User: The target is the bacterial UPF0102 protein SAMN05660297_00177.

Target sequence: MNKKTGNYGEALSKKYLIDKGYFIIATNYRTKVGEIDIIAQKDDIVVFIEVKTRKNSTFGLPRESVNFKKQSTIYIIAQQYIQQKKLKNMSFRFDVIEVLLMRDQIQINHIENAF

Starting binder sequence: QNEENDPPATRRARRRTRRALRRFARRITELIREAIESGNVDPDEIAEMMLSSPEHRELMRLIDELERQ

Here is the predicted structure of the unmutated complex.
Amino acid sequence: MNKKTGNYGEALSKKYLIDKGYFIIATNYRTKVGEIDIIAQKDDIVVFIEVKTRKNSTFGLPRESVNFKKQSTIYIIAQQYIQQKKLKNMSFRFDVIEVLLMRDQIQINHIENAF
Amino acid sequence: QNEENDPPATRRARRRTRRALRRFARRITELIREAIESGNVDPDEIAEMMLSSPEHRELMRLIDELERQ
Repeated sequence: MNKKTGNYGEALSKKYLIDKGYFIIATNYRTKVGEIDIIAQKDDIVVFIEVKTRKNSTFGLPRESVNFKKQSTIYIIAQQYIQQKKLKNMSFRFDVIEVLLMRDQIQINHIENAF
Repeated sequence: QNEENDPPATRRARRRTRRALRRFARRITELIREAIESGNVDPDEIAEMMLSSPEHRELMRLIDELERQ
């Protein structure tokens, strides 16, 4: 089921980010427009993250399979977040984390400045 | 990876769509700046303005075309 796989991929991404020194601000941040999977911060950079999860290696890697429509929604939600929180003196970045769940291993590919 | 093997027309459409996404993002940045200067903008109103903007319409059109390829 795609929802359970997505939830697992998001949990793995969160652990990955924490191990890399990120502070997790929010997961599944929702507004009327949609949802951002992960909002995280490292130093003075706030990062809005889309997680893409696949269960196996069929149909290749999800490198450029990022949904342009979801990305446009993420831009809108990010702006709402920035305004609501009145963030100043911060840099903003939009990333993709690809999680490939293979038979014997998990591969995580963190793509900074993805969109 | 698989995108590298796409037909040239599909790769061009993807590039156009990515550029349209960046234009849309720049428009949001402009709206934020204008909102700060005016001191009177509800985040929900900005979202509605962006969803109804010409930049959003163009982006959605290009996405639809890309998905048909």

All structures and outcomes here come from computed predictions of the interface, not from measured affinities.

The first variant is A47E. Ala47, in the binder's second helix, rests against the target's Gln80. How does glutamate fare?

Advisor: It is a predicted loss, so the starting design remains the baseline. Glu47 forms a salt bridge with target Lys32, touches Val33 and hydrogen bonds to Gln80. However, binder Pro43 loses target Gln80, and binder Leu51 loses target Ile76. The longer side chain may gain its polar contacts at the expense of the surrounding fit.

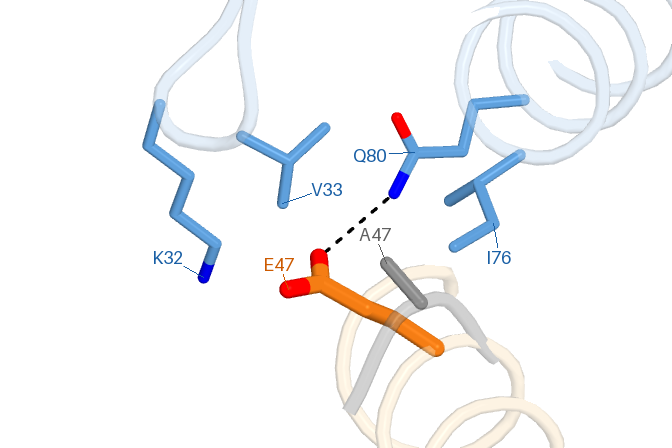
A47E is shown near target Lys32, Val33, Ile76 and Gln80, with the old side chain gray, the new one orange and target residues blue. In every panel, a dashed line is a polar contact in that particular model; some don't hold up in repeat predictions, and the text doesn't count them.

User: Leu21, in the binder's first helix, sits among target Phe68, Gln71, Ser72 and Tyr75. What does L21W do?

Advisor: Predicted binding is much weaker. Tryptophan reaches target Phe115 but gives up Ser72. Binder Ile36 picks up target Ile82, while binder Arg14 and Leu66 both come away from target Phe68. The bulky ring probably fits this site poorly and shifts the nearby packing.

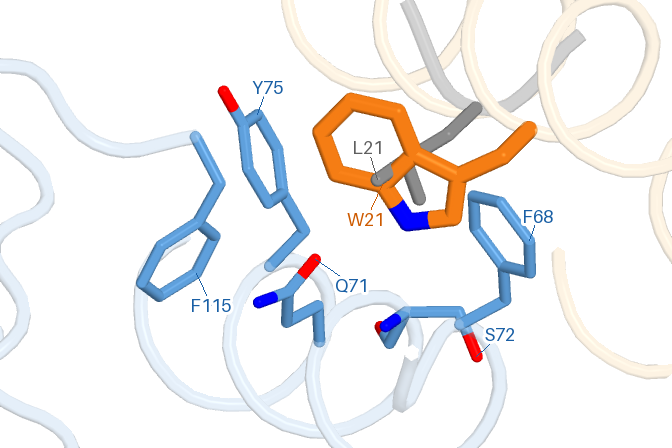
L21W is shown with target Phe68, Gln71, Ser72, Tyr75 and Phe115.

User: What about L21M, replacing that same leucine with methionine?

Advisor: This variant underperforms the baseline in silico. Met21 touches the same target residues as leucine, so the contacts alone do not explain it. Taken with the tryptophan result, it suggests that the site prefers leucine's compact, branched shape.

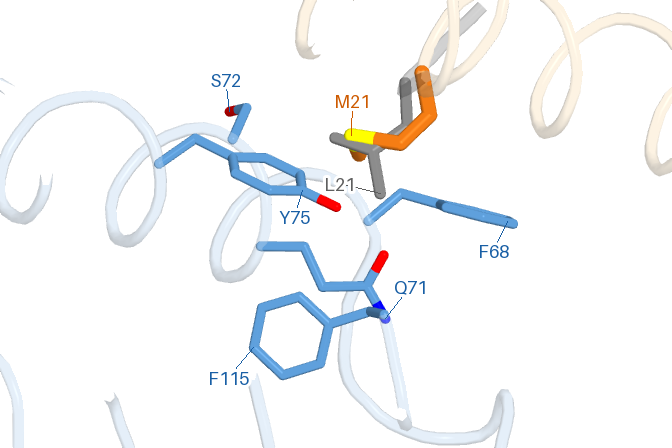
L21M is shown among target Phe68, Gln71, Ser72, Tyr75 and Phe115.

User: Met50, in the binder's second helix, lies against target Ile76. How does M50R compare?

Advisor: It brings a large predicted loss. Arg50 still touches Ile76, binder Pro43 moves from target Gln80 to Gln84, and binder Glu67 meets target Ser65. The likely cost is a charged group beside a hydrophobic side chain, which cannot replace the water that the charge gives up.

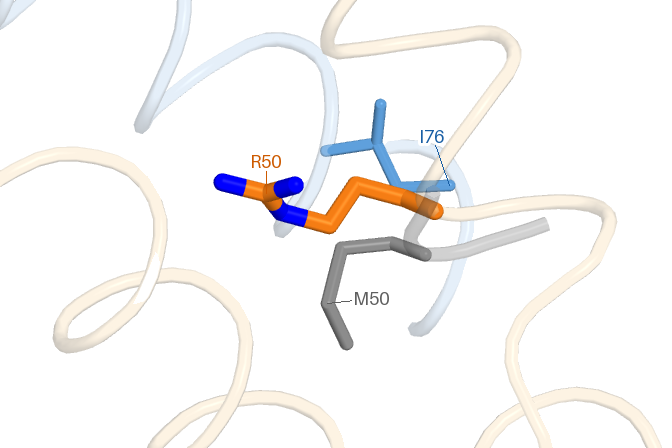
M50R is shown beside target Ile76.

User: Pro43, early in the binder's second helix, touches target Gln80. What happens with P43S?

Advisor: Predicted binding is about the same, and the baseline keeps proline. Ser43 stays against Gln80 and adds a backbone hydrogen bond to it, while binder Gln1 hydrogen bonds to the backbone of target Arg63. These bonds may do little more than replace ones made with water.

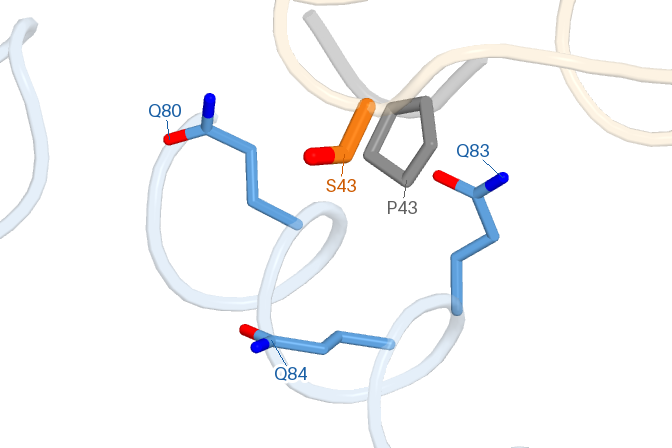
P43S is shown with target Gln80, Gln83 and Gln84.

User: In the binder's third helix, Ile63 contacts target Phe68 and Lys69. What is predicted for I63M?

Advisor: It is expected to be a much weaker binder. Met63 keeps both partners and adds target Ser65. Binder Arg14 also gains a salt bridge to target Glu64, and binder Asp44 reaches target Lys32. These additions do not account for the loss, though flexible methionine may fit less snugly than branched isoleucine.

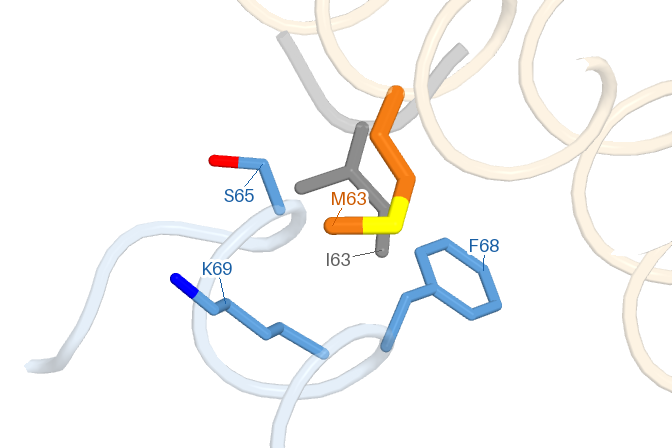
I63M is shown near target Ser65, Phe68 and Lys69.

User: Back at binder Ala47, next to target Gln80, what does A47Y do?

Advisor: The predicted loss is large. Tyr47 lies against target Val33 and Ile76 in place of Gln80, and binder Leu51 loses Ile76. Farther away, binder Arg14 pairs with target Glu64 and binder Glu67 touches target Ser65. Both glutamate and tyrosine separate Leu51 from Ile76, which suggests that position 47 needs to stay small.

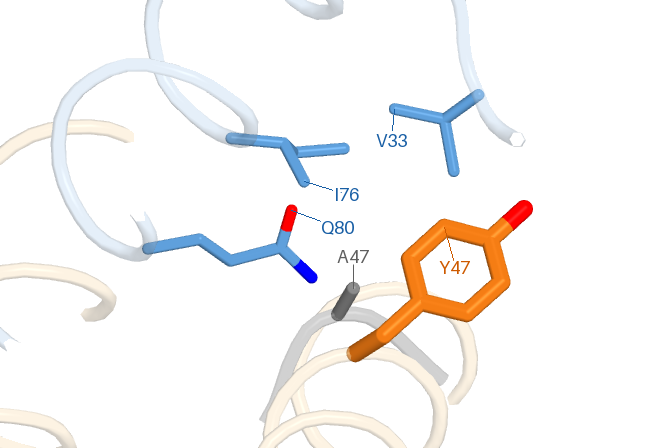
A47Y is shown with target Val33, Ile76 and Gln80.

User: Ile32, in the binder's first helix, leans on target Gln79. How does I32T fare?

Advisor: It is a predicted gain and becomes the baseline. Thr32 hydrogen bonds to Gln79 and also touches target Ile82 and Gln83. Binder Thr29 gains its own hydrogen bond to Gln79, and binder Ile36 meets target Ile82 and Lys86. Threonine's smaller size may let the helices settle closer, while its hydroxyl suits the glutamine's amide.

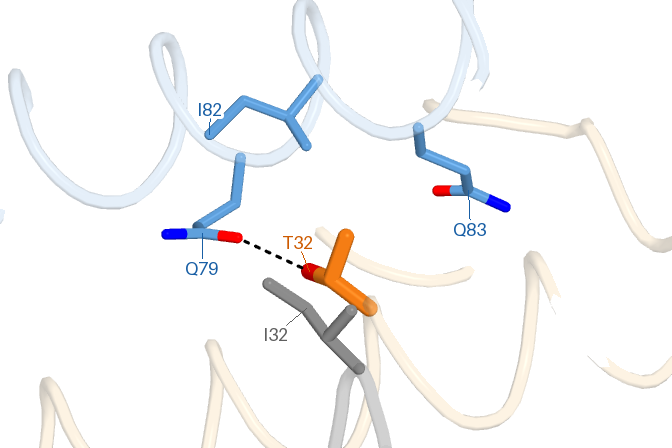
I32T is shown beside target Gln79, Ile82 and Gln83.

User: Binder Phe24, in the same helix, covers target Ser72 and Ile76. What about F24T?

Advisor: Predicted binding is far weaker than for the new baseline. The variant cannot be placed reliably on the target, so its contacts are unknown. A plausible reason is that threonine is too small and polar to cover Ile76 as the ring does.

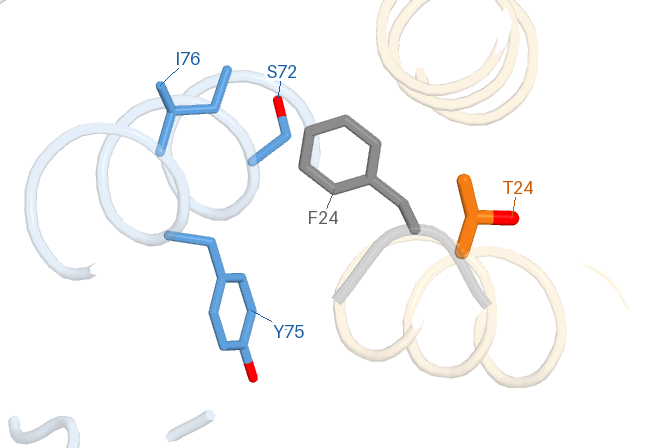
F24T is laid onto the baseline's pose, near target Ser72, Tyr75 and Ile76.

User: Leu51, in the binder's second helix, also touches target Ile76. What follows from L51F?

Advisor: The variant is level with the baseline in silico, so leucine stays. Phe51 keeps Ile76 and reaches target Val33, while binder Ala47 loses target Gln80. There seems to be room for a larger hydrophobic side chain, but no net benefit.

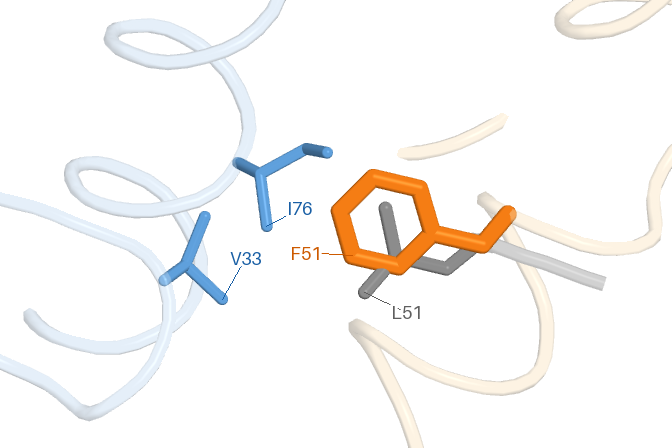
L51F is shown with target Val33 and Ile76.

User: And L51R, putting arginine in place of that leucine beside target Ile76?

Advisor: It underperforms by a wide margin in silico. The modelled complex is too uncertain to read contacts from. Since phenylalanine is tolerated, charge is a likelier cause than size, as it may be for M50R against the same target residue.

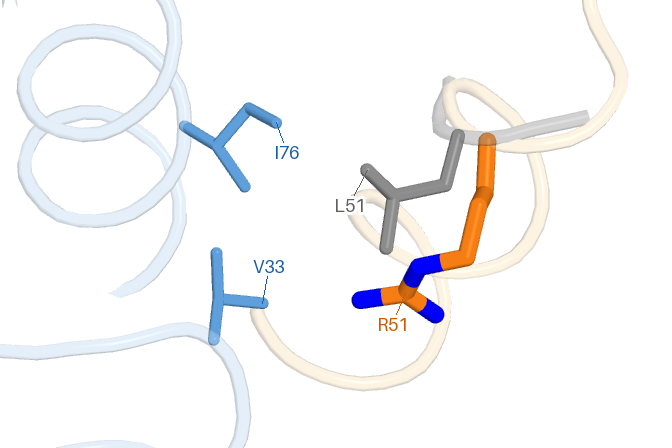
L51R is overlaid on the baseline's pose, beside target Val33 and Ile76.

User: Arg18, in the binder's first helix, lies along target Phe68. What does R18M do?

Advisor: There is no clear predicted difference, and the change is not kept. Met18 also touches Phe68, binder Pro43 gains target Gln83, and binder Ile36 loses target Lys86. The contact with the ring probably relies on arginine's hydrocarbon stretch, which methionine can mimic.

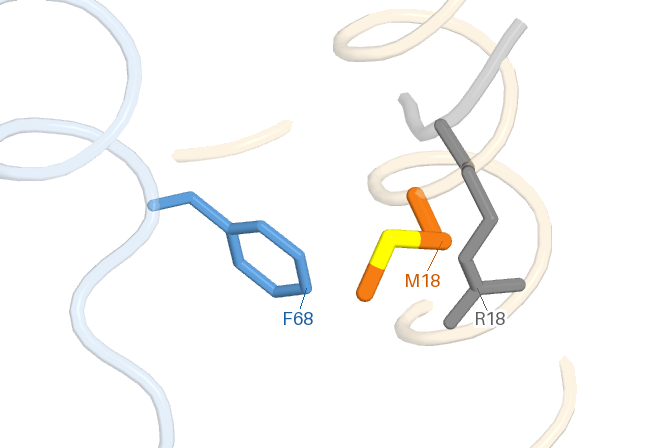
R18M is shown against target Phe68.

User: How does F24N compare, with asparagine replacing the binder's ring over target Ser72 and Ile76?

Advisor: This variant is expected to be a far weaker binder, and no trustworthy arrangement on the target emerges. Threonine and asparagine both remove a broad hydrophobic surface, so their shared outcome suggests that Phe24 anchors the interface.

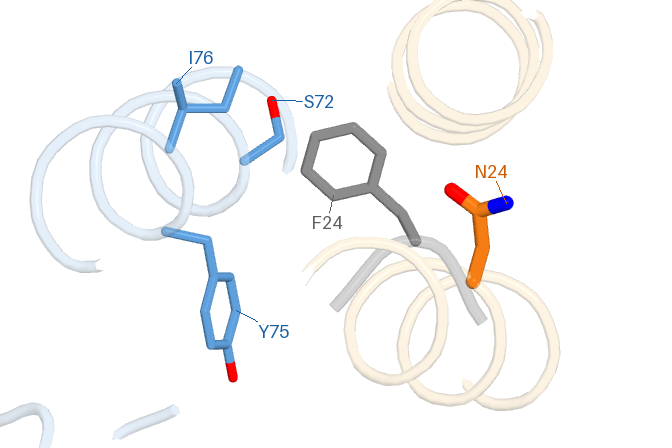
F24N is placed on the baseline's pose, with target Ser72, Tyr75 and Ile76.

User: In the current baseline, binder Pro43 touches target Gln80 and makes a backbone hydrogen bond to it. What happens with P43A?

Advisor: It outperforms the baseline in silico and is carried forward with I32T. Ala43 contacts target Gln80 and Gln83, and its backbone bond now goes to Gln79. Binder Asp44 gains a hydrogen bond to Gln80, and binder Ile46 meets Gln79. In exchange, binder Thr29 and Thr32 lose their bonds to Gln79, and Thr32 leaves Gln83.

Removing proline may not be the whole reason, since serine makes little difference in the starting design. Alanine's stronger helix preference could matter, although the two changes are made on different baselines.

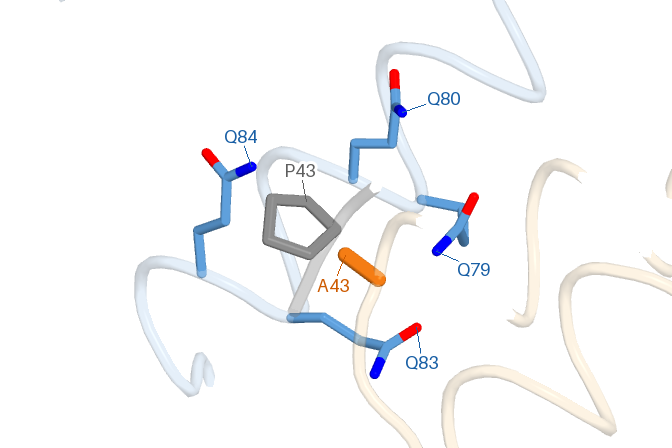
P43A is shown among target Gln79, Gln80, Gln83 and Gln84.

User: Ile46, in the binder's second helix, now rests on target Gln79. What is the result of I46L?

Advisor: Predicted binding is stronger, so this change joins the baseline. Leu46 contacts target Gln83 instead. Binder Thr32 recovers its hydrogen bond to Gln79 and its contact with Gln83, and binder Leu21 regains target Phe68. Binder Ile28, Ala35 and Ile36 lose touch with target Ile76, Gln83 and Lys88, respectively. Leucine has the same size but branches farther from the backbone, which may fit these glutamines better.

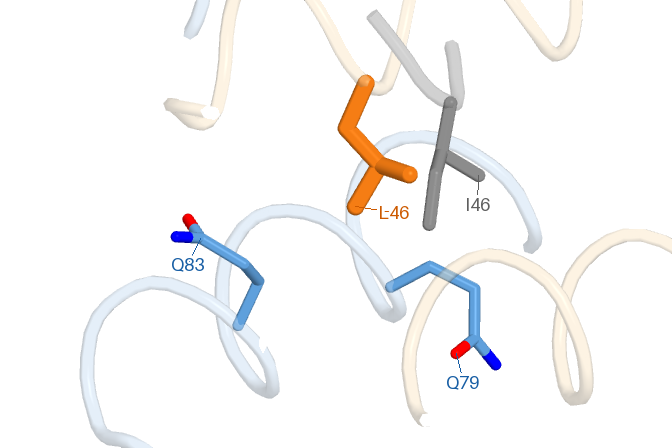
I46L is shown with target Gln79 and Gln83.

User: Binder Asp44, also in the second helix, sits against target Lys32 in a salt bridge. What does D44E do?

Advisor: Predicted binding is essentially unchanged, and aspartate stays. Glu44 makes the same contact and salt bridge. Lysine's flexible side chain can probably accommodate either length of acid.

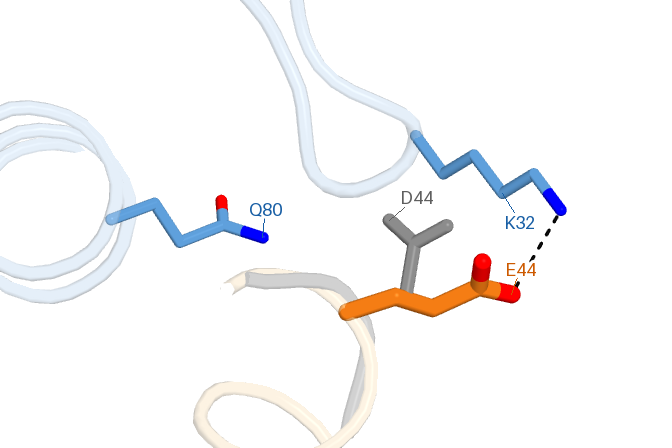
D44E is shown near target Lys32 and Gln80.

User: Thr17, in the binder's first helix, touches target Phe68. How does T17V fare?

Advisor: It roughly matches the baseline in silico and is not carried forward. Val17 still meets Phe68, although binder Leu21 loses that contact. Valine and threonine have similar shapes, so the hydroxyl appears to matter little.

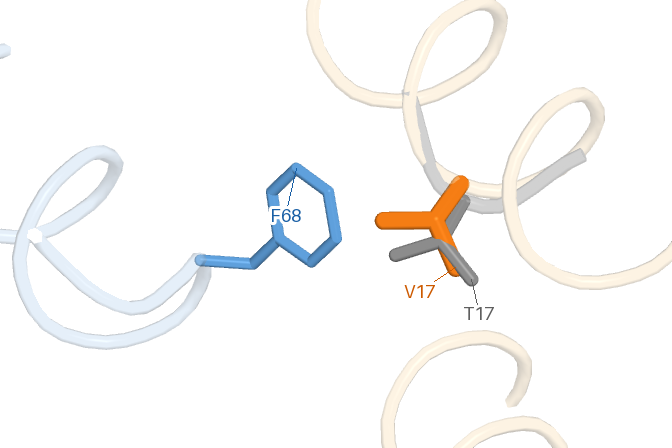
T17V is shown beside target Phe68.

User: Binder Arg18 still lies along target Phe68. What does R18M do with P43A and I46L present?

Advisor: Again there is neither a predicted gain nor a loss, and arginine stays. Met18 keeps the Phe68 contact, with nothing altered elsewhere. The same result on two baselines suggests that the positive charge is dispensable here.

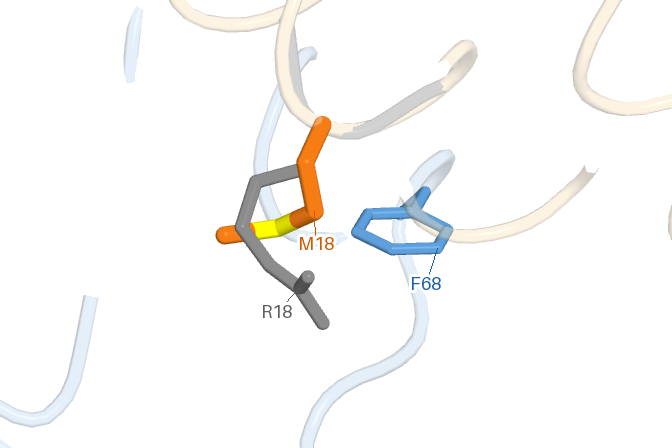
R18M is shown next to target Phe68.

User: Which design is best overall, and what does this target want from a binder?

Advisor: The best design carries I32T, P43A and I46L. It is expected to be a much stronger binder than the start, and its interface is modelled with confidence.

Final binder sequence: QNEENDPPATRRARRRTRRALRRFARRITELTREAIESGNVDADELAEMMLSSPEHRELMRLIDELERQ

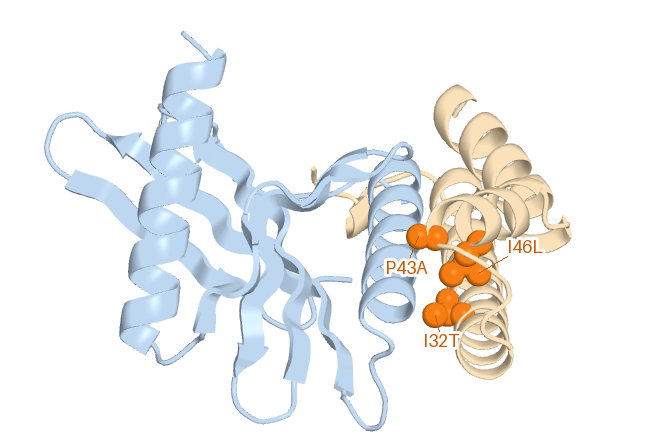
The whole final complex is shown with the target pale blue, the binder pale orange and the side chains that differ from the start as orange spheres.

The predictions favor a closely fitted hydrophobic face along the target helix bearing Phe68, Tyr75 and Ile76. Around target Phe68, they prefer the branched side chains of binder Leu21 and Ile63, where even methionine is a predicted loss. Over target Ile76, they favor the binder's aromatic Phe24, nonpolar Met50, and leucine or phenylalanine at position 51.

Near target Gln79, Gln80 and Gln83, the predictions favor compact binder residues: a hydrogen-bonding threonine at 32 and alanines at 43 and 47, alongside leucine at 46. Other binder positions allow some choice, with either acid at 44 pairing with target Lys32, threonine or valine at 17, and arginine or methionine at 18.

On the binder, they argue against arginine at 50 or 51, small polar residues at 24, and larger side chains at 21 or 47. Added contacts alone are a poor guide, since a variant can gain a salt bridge or hydrogen bond and still be predicted to bind more weakly.